The surface that the binder covered on its target, an NAD-dependent DNA ligase from Bacillales, ran from a loop near the N-terminus, across the edge of a sheet, to a late helix and the tail beyond it. It mixed nonpolar side chains, including a tryptophan, with acidic residues and accessible backbone groups. The binder was a helical minibinder of 82 residues. Nothing was measured: every structure and outcome below came from computational prediction.

Target sequence, possibly a single domain of the enzyme: MINKDNSEIIFFSDPVENLTHPFYKKQIVFTGALSTMTRSEASKQVKAYGGYLQGAVTQHTDFVVLGNKRRGISAKQHKAEQLIREGQDIQILIEDDFLWLISIPKKDDK

Starting binder: QERRRRLREYRYILWELTRSLIRYLRKEYGFSDEEASEILRKARKATEREPPESVEEIYDSFRRNFRKELKRALEEEEEEEE

A model of the two together, with the target as the first chain:
Amino acid sequence: MINKDNSEIIFFSDPVENLTHPFYKKQIVFTGALSTMTRSEASKQVKAYGGYLQGAVTQHTDFVVLGNKRRGISAKQHKAEQLIREGQDIQILIEDDFLWLISIPKKDDK
Amino acid sequence: QERRRRLREYRYILWELTRSLIRYLRKEYGFSDEEASEILRKARKATEREPPESVEEIYDSFRRNFRKELKRALEEEEEEEE
């Protein structure tokens, strides 16, 4: 949460030990081919973090991942942008964002 | 193990900061989702180049980098409007 008093940006977050991976129990849609991996490899990564894959963008979609090999703005991207303007909590990620998120170290049992 | 845990926690904090600020940038400055995401991606990368030693320092470092990137983005908009 951002406190706008005193004209400085102040951040608040949950206790660190309670944070989970951003994809956990989230709905992810891919559009456009990735340049770094296959759709199957990307889907495996999403599932490894407890995320769910969808074929279409809806008001329940949490992330739309744009592959670097995409050409222009896809119908999925257009739909996501429309829903964002309507107030839905959807975030559009470029391939670099996706790679950053799946590089976060996984928890071990030990 | 401690190193992996600290890195994971650092990444989660940066993500939470990025997520909280996307809406702020769209709402207060009128940036598109793509423009806001780029500002925050640049701030994240700058913060990662000099990793902070504590959680409080993560917030401070990211805030400084965010202000720099926001200023750059606003200057670019002024140039494009001409």
């Amino acid at each position: 949460m951002i406190n706008k008093d005193n004209s400085e940006i102040i951040f608040f977050s949950d206790p660190v030990e309670n944070l989970t991976h951003p994809f956990y129990k989230k709905q992810i849609v891919f559009t456009g081919a990735l340049s770094t991996m296959t759709r199957s490899e990307a889907s495996k990564q999403v599932k490894a973090y407890g995320g769910y894959l969808q074929g279409a963008v809806t008001q329940h979609t949490d992330f739309v991942v744009l592959g670097n090999k995409r050409r222009g703005i896809s119908a999925k991207q257009h739909k996501a942008e429309q829903l964002i303007r309507e107030g839905q909590d959807i975030q559009i990620l470029i391939e670099d964002d996706f790679l950053w998120l799946i590089s976060i170290p996984k928890k071990d049992d030990k | 193990q401690e190193r992996r845990r600290r890195l994971r926690e650092y990444r989660y904090i940066l993500w939470e900061l990025t997520r909280s600020l996307i809406r702020y940038l769209r709402k207060e400055y009128g940036f598109s989702d793509e423009e806001a995401s780029e500002i925050l991606r640049k701030a994240r990368k700058a913060t990662e180049r000099e990793p902070p030693e504590s959680v409080e320092e993560i917030y401070d470092s990211f805030r400084r980098n965010f202000r720099k990137e926001l200023k750059r983005a606003l200057e670019e908009e002024e140039e494009e409007e001409e």

In the starting model, the binder's first helix lay across the nonpolar patch, with its Tyr12 against the target's Leu19–Pro22 loop and its Trp15 among the target's Pro22, Phe63, Gln91, Leu93, Trp100 and Leu101. The second helix offered basic side chains to the target's Asp96 and Asp97. Each mutant carried a pair of binder edits and was compared with the parent sequence, meaning the best design at that point.

Swapping in Arg8Phe and Tyr59Lys gave a weaker predicted binder, and the parent sequence was kept. Arg8, in the first helix, had lain along the target's Ile104, Pro105 and Lys107, whereas phenylalanine reached only Ile104. In the third helix, Tyr59 had hydrogen-bonded to the target's Ser13, and lysine merely grazed the target's Phe11. Both positions lost contacts, so either could have been responsible.

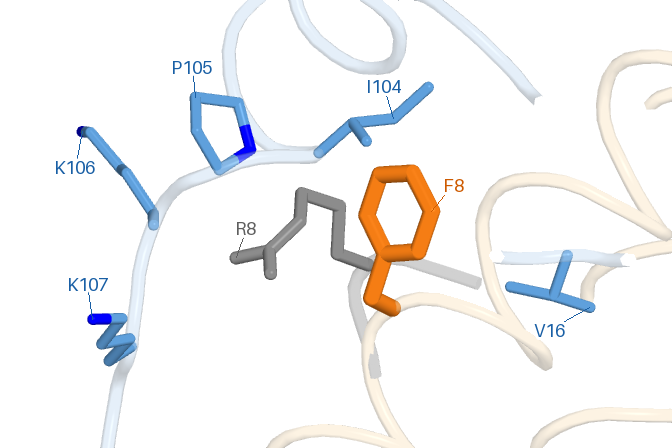
Arg8Phe beside target residues Ile104, Pro105, Lys106 and Lys107, with the old side chain in gray, the new one in orange and the target's residues in blue. Here and below, any dashes link polar atoms that lie close in one sampled model; the text follows the consensus of the predictions, so the two can differ.

With Leu14Phe and Arg41Tyr, binding would probably have been severely compromised. The model could no longer place the binder with confidence. Leu14 had rested against the target's Trp100, while Arg41, in the second helix, had touched the target's Ile94 and formed a salt bridge with its Asp97. Phenylalanine may have been too bulky, and tyrosine could not supply the charge.

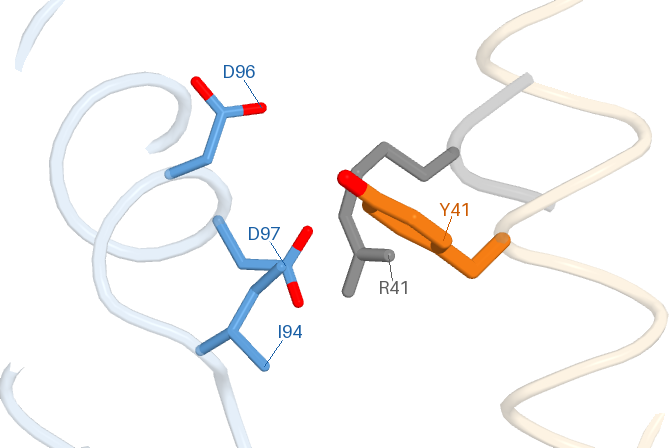
Arg41Tyr with target residues Ile94, Asp96 and Asp97.

The predicted effect of Arg11Gln and Ser20Pro was reduced engagement of the target. Arg11 had leaned on the target's Trp100 and Ile104 and hydrogen-bonded to Ser103 and the Trp100 backbone. The shorter, neutral glutamine kept only the Ile104 contact, and the binder moved. Ser20 had hardly touched the target, but proline lacks the backbone NH that a helix needs, so a distorted first helix was another possible cause.

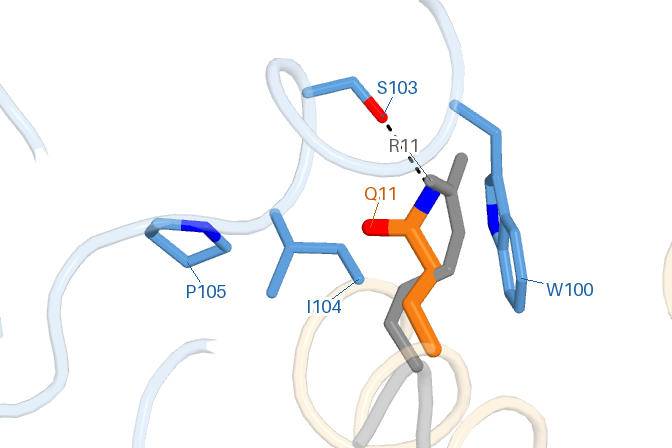
Arg11Gln with target residues Trp100, Ser103, Ile104 and Pro105.

Putting in Tyr24Met and Arg41Ser left the binder weaker in the prediction. Methionine did not maintain the contact between Tyr24 and the target's Ile9. Serine, short and uncharged, only brushed the target's Asp96 and Asp97, giving up the salt bridge and the Ile94 contact. The binder settled differently, and a new salt bridge from its Glu34 to the target's Arg70 evidently did not compensate.

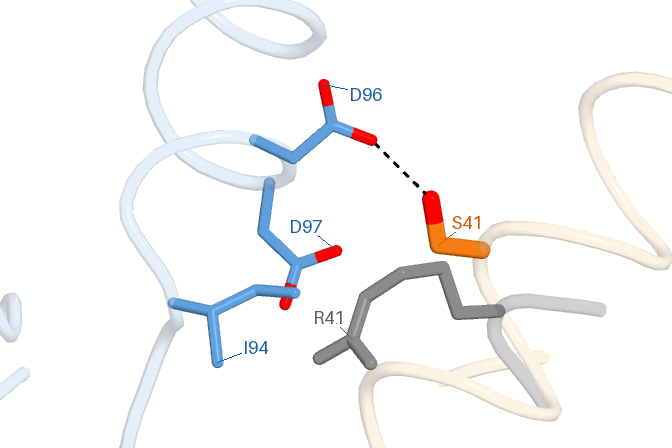
Arg41Ser with target residues Ile94, Asp96 and Asp97.

If Tyr12Asn and Leu14Phe had been made, binding would probably have suffered badly. No reliable complex emerged. Tyr12 had spanned the target's Leu19, Thr20, His21, Pro22 and Ile104 and hydrogen-bonded to the His21 backbone, an area that a small polar asparagine was unlikely to cover. Leu14Phe had already appeared in a mutant that could not be placed, however, so the loss could not be assigned to position 12.

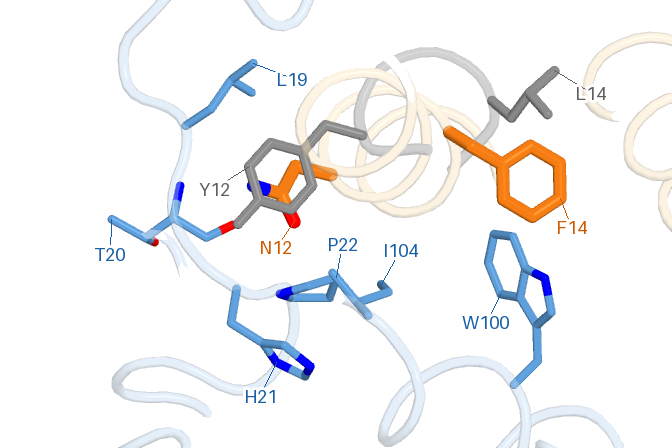
Tyr12Asn and Leu14Phe with target residues Leu19 to Pro22, Trp100 and Ile104.

Under Leu17Ile and Arg44Leu, modelled engagement fell far below that of the parent sequence, and the binder's position became uncertain. Leu17 had only skimmed the target's Phe11, although a β-branched isoleucine could have unsettled its helix. Arg44 had both paired with the target's Asp97 and lain against its Trp100. Leucine offered a nonpolar surface without the reach or the charge.

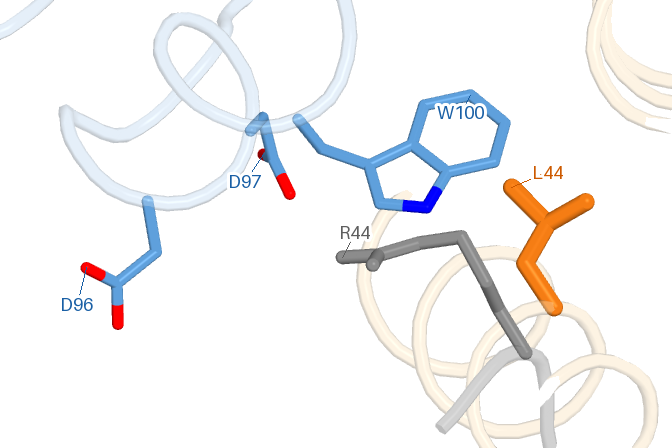
Arg44Leu with target residues Asp96, Asp97 and Trp100.

Swapping in Gln1Asn and Arg41Tyr produced a binder expected to be weaker. Gln1, at the N-terminus, had little contact to lose. Tyr41 sat against the target's Asp96 instead of engaging Ile94 and Asp97, and the salt bridge from the binder's Lys45 to that same Asp96 disappeared. The likeliest reading was that a neutral ring suited this acidic patch poorly. Since a complex was still modelled, Arg41Tyr did not by itself explain the earlier loss of one.

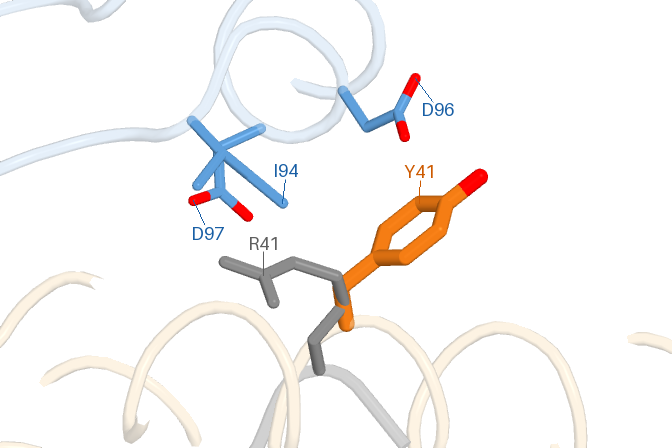
Arg41Tyr beside target residues Ile94, Asp96 and Asp97.

Had Leu7Arg and Glu9Ala been made, binding would likely have been compromised. Alanine preserved the contact of Glu9 with the target's Val16, but arginine lost that of Leu7 with the target's Pro105. The binder shifted, and its Tyr12 let go of the target's His21 backbone. A proline ring is a natural partner for leucine, which made position 7 the more plausible cause, though it was not tested alone.

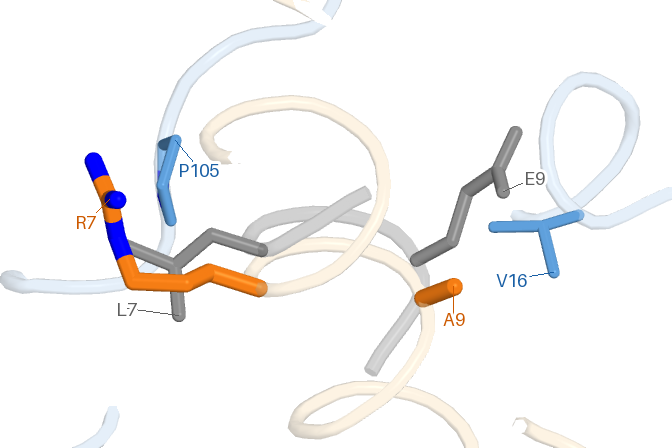
Glu9Ala and Leu7Arg with target residues Val16 and Pro105.

The computed effect of Tyr12Gly and Arg41Tyr on engagement was a large reduction, with no dependable placement of the binder. Glycine removed the whole side chain that had covered the target's Leu19–Pro22 loop, and it also favors helices poorly. Arg41Tyr had been less damaging alongside Gln1Asn, which suggested that losing Tyr12 accounted for the extra harm.

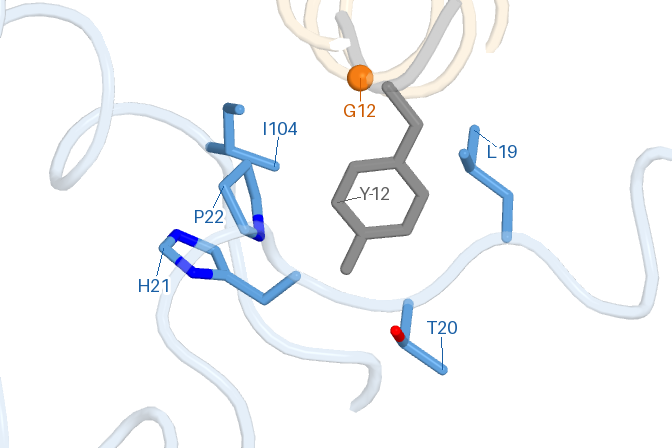
Tyr12Gly with target residues Leu19 to Pro22 and Ile104.

With Leu14Phe and Arg44Lys swapped in, the binder ended up far weaker by prediction and again had no well-defined position. Lysine preserved the positive charge facing the target's Asp97, though not arginine's flat guanidinium group. Leu14Phe had now given this result with three different partners, pointing to limited room beside the target's Trp100, although a contribution from Arg44Lys could not be excluded.

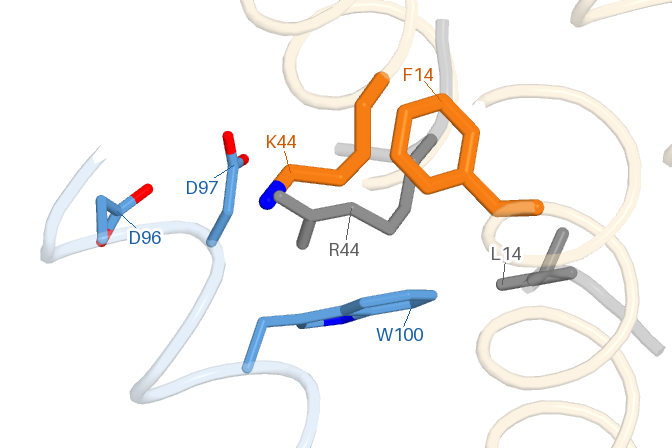
Arg44Lys and Leu14Phe with target residues Asp96, Asp97 and Trp100.

With Arg11Lys and Glu34Arg, binding would probably have been improved, and this mutant became the parent sequence. Unlike glutamine, lysine retained the contacts with the target's Trp100 and Ile104 and the hydrogen bond to Ser103, losing only the bond to the Trp100 backbone. A long, basic side chain seemed to suit the site. Position 34, in the second helix, made no lasting target contact before or after. The binder's Tyr59 gained a hydrogen bond to the backbone of the target's Phe12, but the contacts did not clearly explain the improvement.

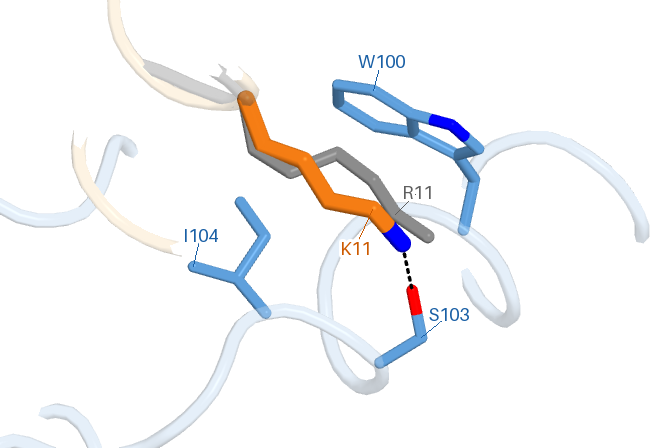
Arg11Lys with target residues Trp100, Ser103 and Ile104.

The predicted effect of Ile22Arg and Asp33Gln was better engagement, and both edits joined Lys11 and Arg34 in the parent sequence. Arg22 lay against the target's Gln91, as isoleucine had. Asp33 had touched the target's Ile84, whereas glutamine met Gln91 and hydrogen-bonded to the backbones of Ile90 and Ile92. Its longer reach and an amide that both donates and accepts hydrogen bonds plausibly suited this strand edge, though the edits were not separated. The gain came even though the binder's Arg44 lost its salt bridge and Tyr59 its new hydrogen bond.

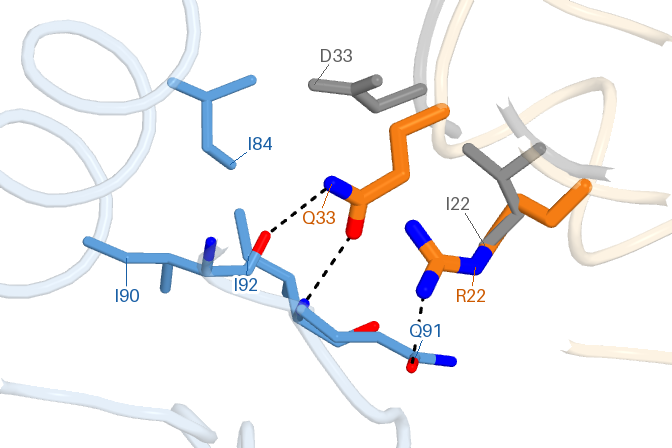
Asp33Gln and Ile22Arg with target residues Ile84, Ile90, Gln91 and Ile92.

Swapping Arg8Phe and Tyr59Lys into this parent sequence gave a much weaker predicted binder. Here Arg8 had also hydrogen-bonded to the backbone of the target's Lys106. Phenylalanine lost that bond and the Lys107 contact, lying instead against the target's Leu19, Ile104 and Pro105. The binder moved, and its Tyr12 came away from the target's His21 and Ile104. Either residue at position 59 only grazed the target's Ser13, so Arg8Phe was the likelier cause.

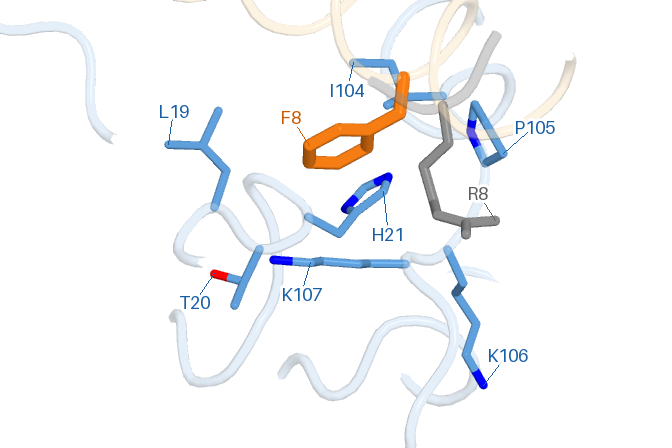
Arg8Phe with target residues Leu19 to His21 and Ile104 to Lys107.

If Trp15Ile and Glu48Leu had been introduced, binding would probably have been greatly weakened. The model found no convincing arrangement. Trp15 had bridged the target's Pro22, Phe63, Gln91, Trp100 and Leu101, a space that isoleucine was probably too small to fill. Glu48 had touched and hydrogen-bonded to the target's Trp100, and leucine's side chain could make no such bond. Either loss might have sufficed.

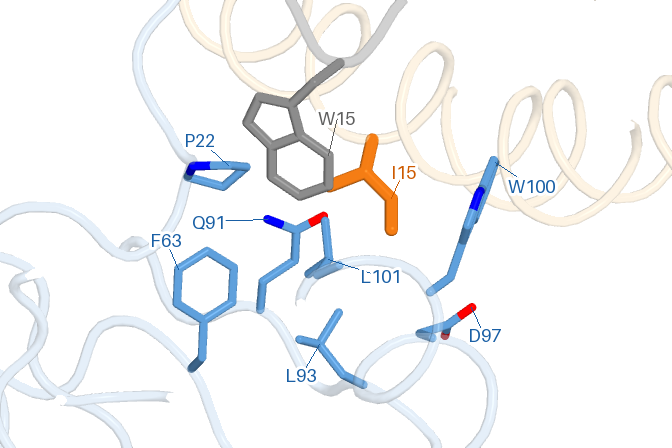
Trp15Ile with target residues Pro22, Phe63, Gln91, Leu93, Trp100 and Leu101.

Under Val55Asp and Arg63Leu, predicted engagement was comparable to that of the parent sequence, which was retained. Both positions lay in the third helix. Position 55 stayed clear of the target, and leucine gave up only the faint contact of Arg63 with the target's Ser7 and Ile10. These sites appeared peripheral enough to tolerate changes in charge.

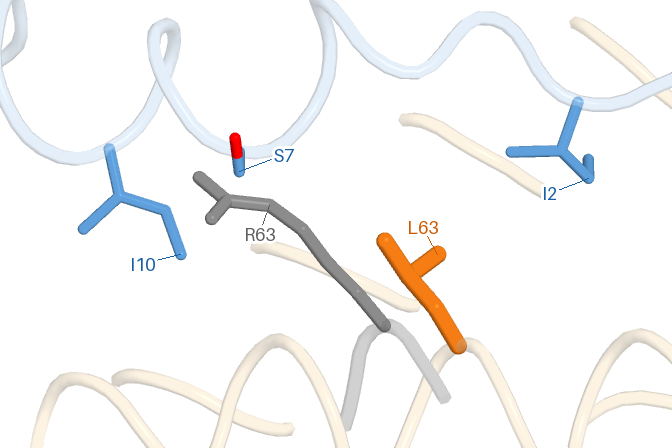
Arg63Leu with target residues Ile2, Ser7 and Ile10.

Swapping in Tyr12Phe and Arg44Glu left the binder far weaker in the model. Phenylalanine still lay against the target's Leu19, Thr20 and His21, but lost Ile104 and the hydrogen bond to the His21 backbone, suggesting a role for tyrosine's hydroxyl. Glu44 still touched the target's Trp100 but put a negative charge near its Asp97, where repulsion was plausible. The binder changed position, and the two effects could not be disentangled.

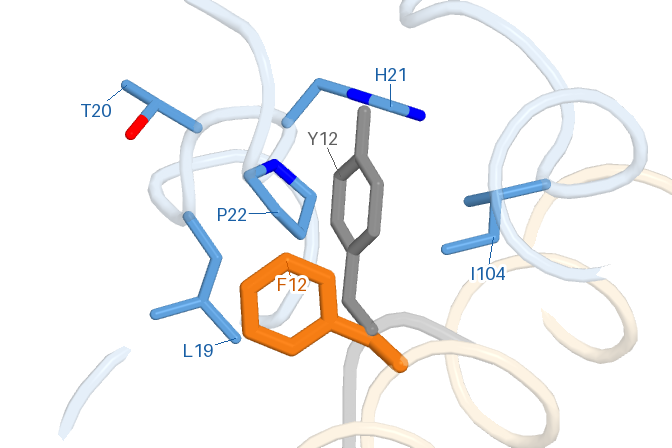
Tyr12Phe with target residues Leu19 to Pro22 and Ile104.

Had Gln33Phe and Lys71Val been made, binding would probably have been seriously compromised, so the parent sequence stood. Phenylalanine could not replace the hydrogen bonds to the target's Ile90 and Ile92 backbones and only brushed Ile92. The binder's Trp15 and Arg22 also lost touch with the target's Gln91. Position 71 was away from the target, so the result supported a role for Gln33, although valine might have destabilized the third helix.

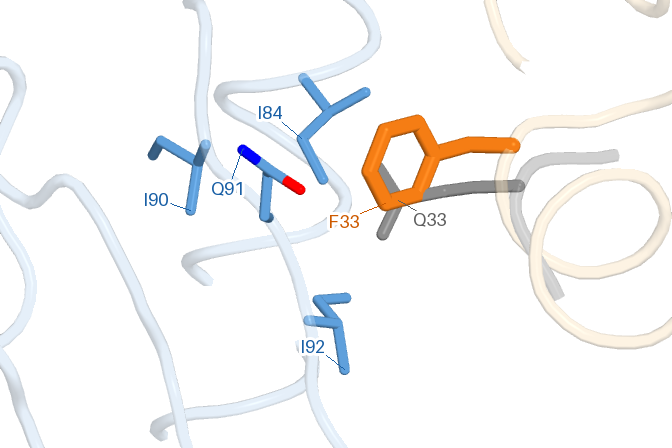
Gln33Phe with target residues Ile84, Ile90, Gln91 and Ile92.

The best design overall carried Arg11Lys, Ile22Arg, Asp33Gln and Glu34Arg. It was predicted to be a far better binder than the start, with a confidently modelled interface.

Final binder: QERRRRLREYKYILWELTRSLRRYLRKEYGFSQREASEILRKARKATEREPPESVEEIYDSFRRNFRKELKRALEEEEEEEE

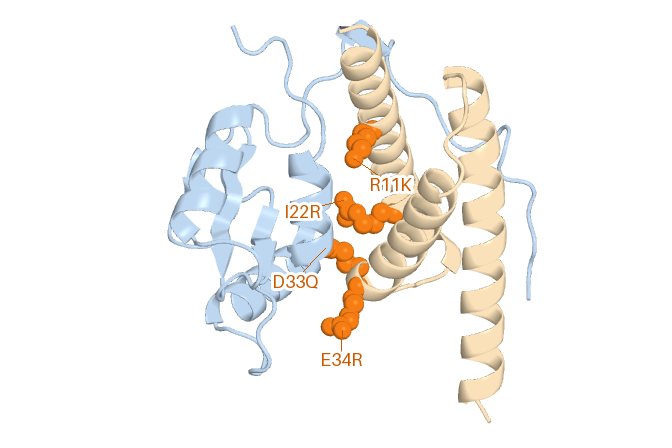
The whole final complex, with the target in pale blue, the binder in pale orange and the side chains that differ from the start as orange spheres.

Taken together, and with no edit tested alone, the predictions favored a first helix carrying Trp15 in the target's nonpolar patch, Tyr12 with its hydroxyl at the His21 loop, and Leu14 against Trp100. Along the target's Trp100–Lys107 stretch, they favored leucine at binder position 7, arginine at 8 and lysine at 11. In the second helix, they favored Gln33 for the target's Ile90–Ile92 backbone, accompanied by Arg22 from the first helix, along with Arg41 and Lys45 facing the target's aspartates and Arg44 and Glu48 beside its Trp100. They argued against phenylalanine at binder positions 8, 12, 14 or 33, smaller side chains at 12 or 15, neutral or acidic residues at 41 and 44, and proline within the first helix.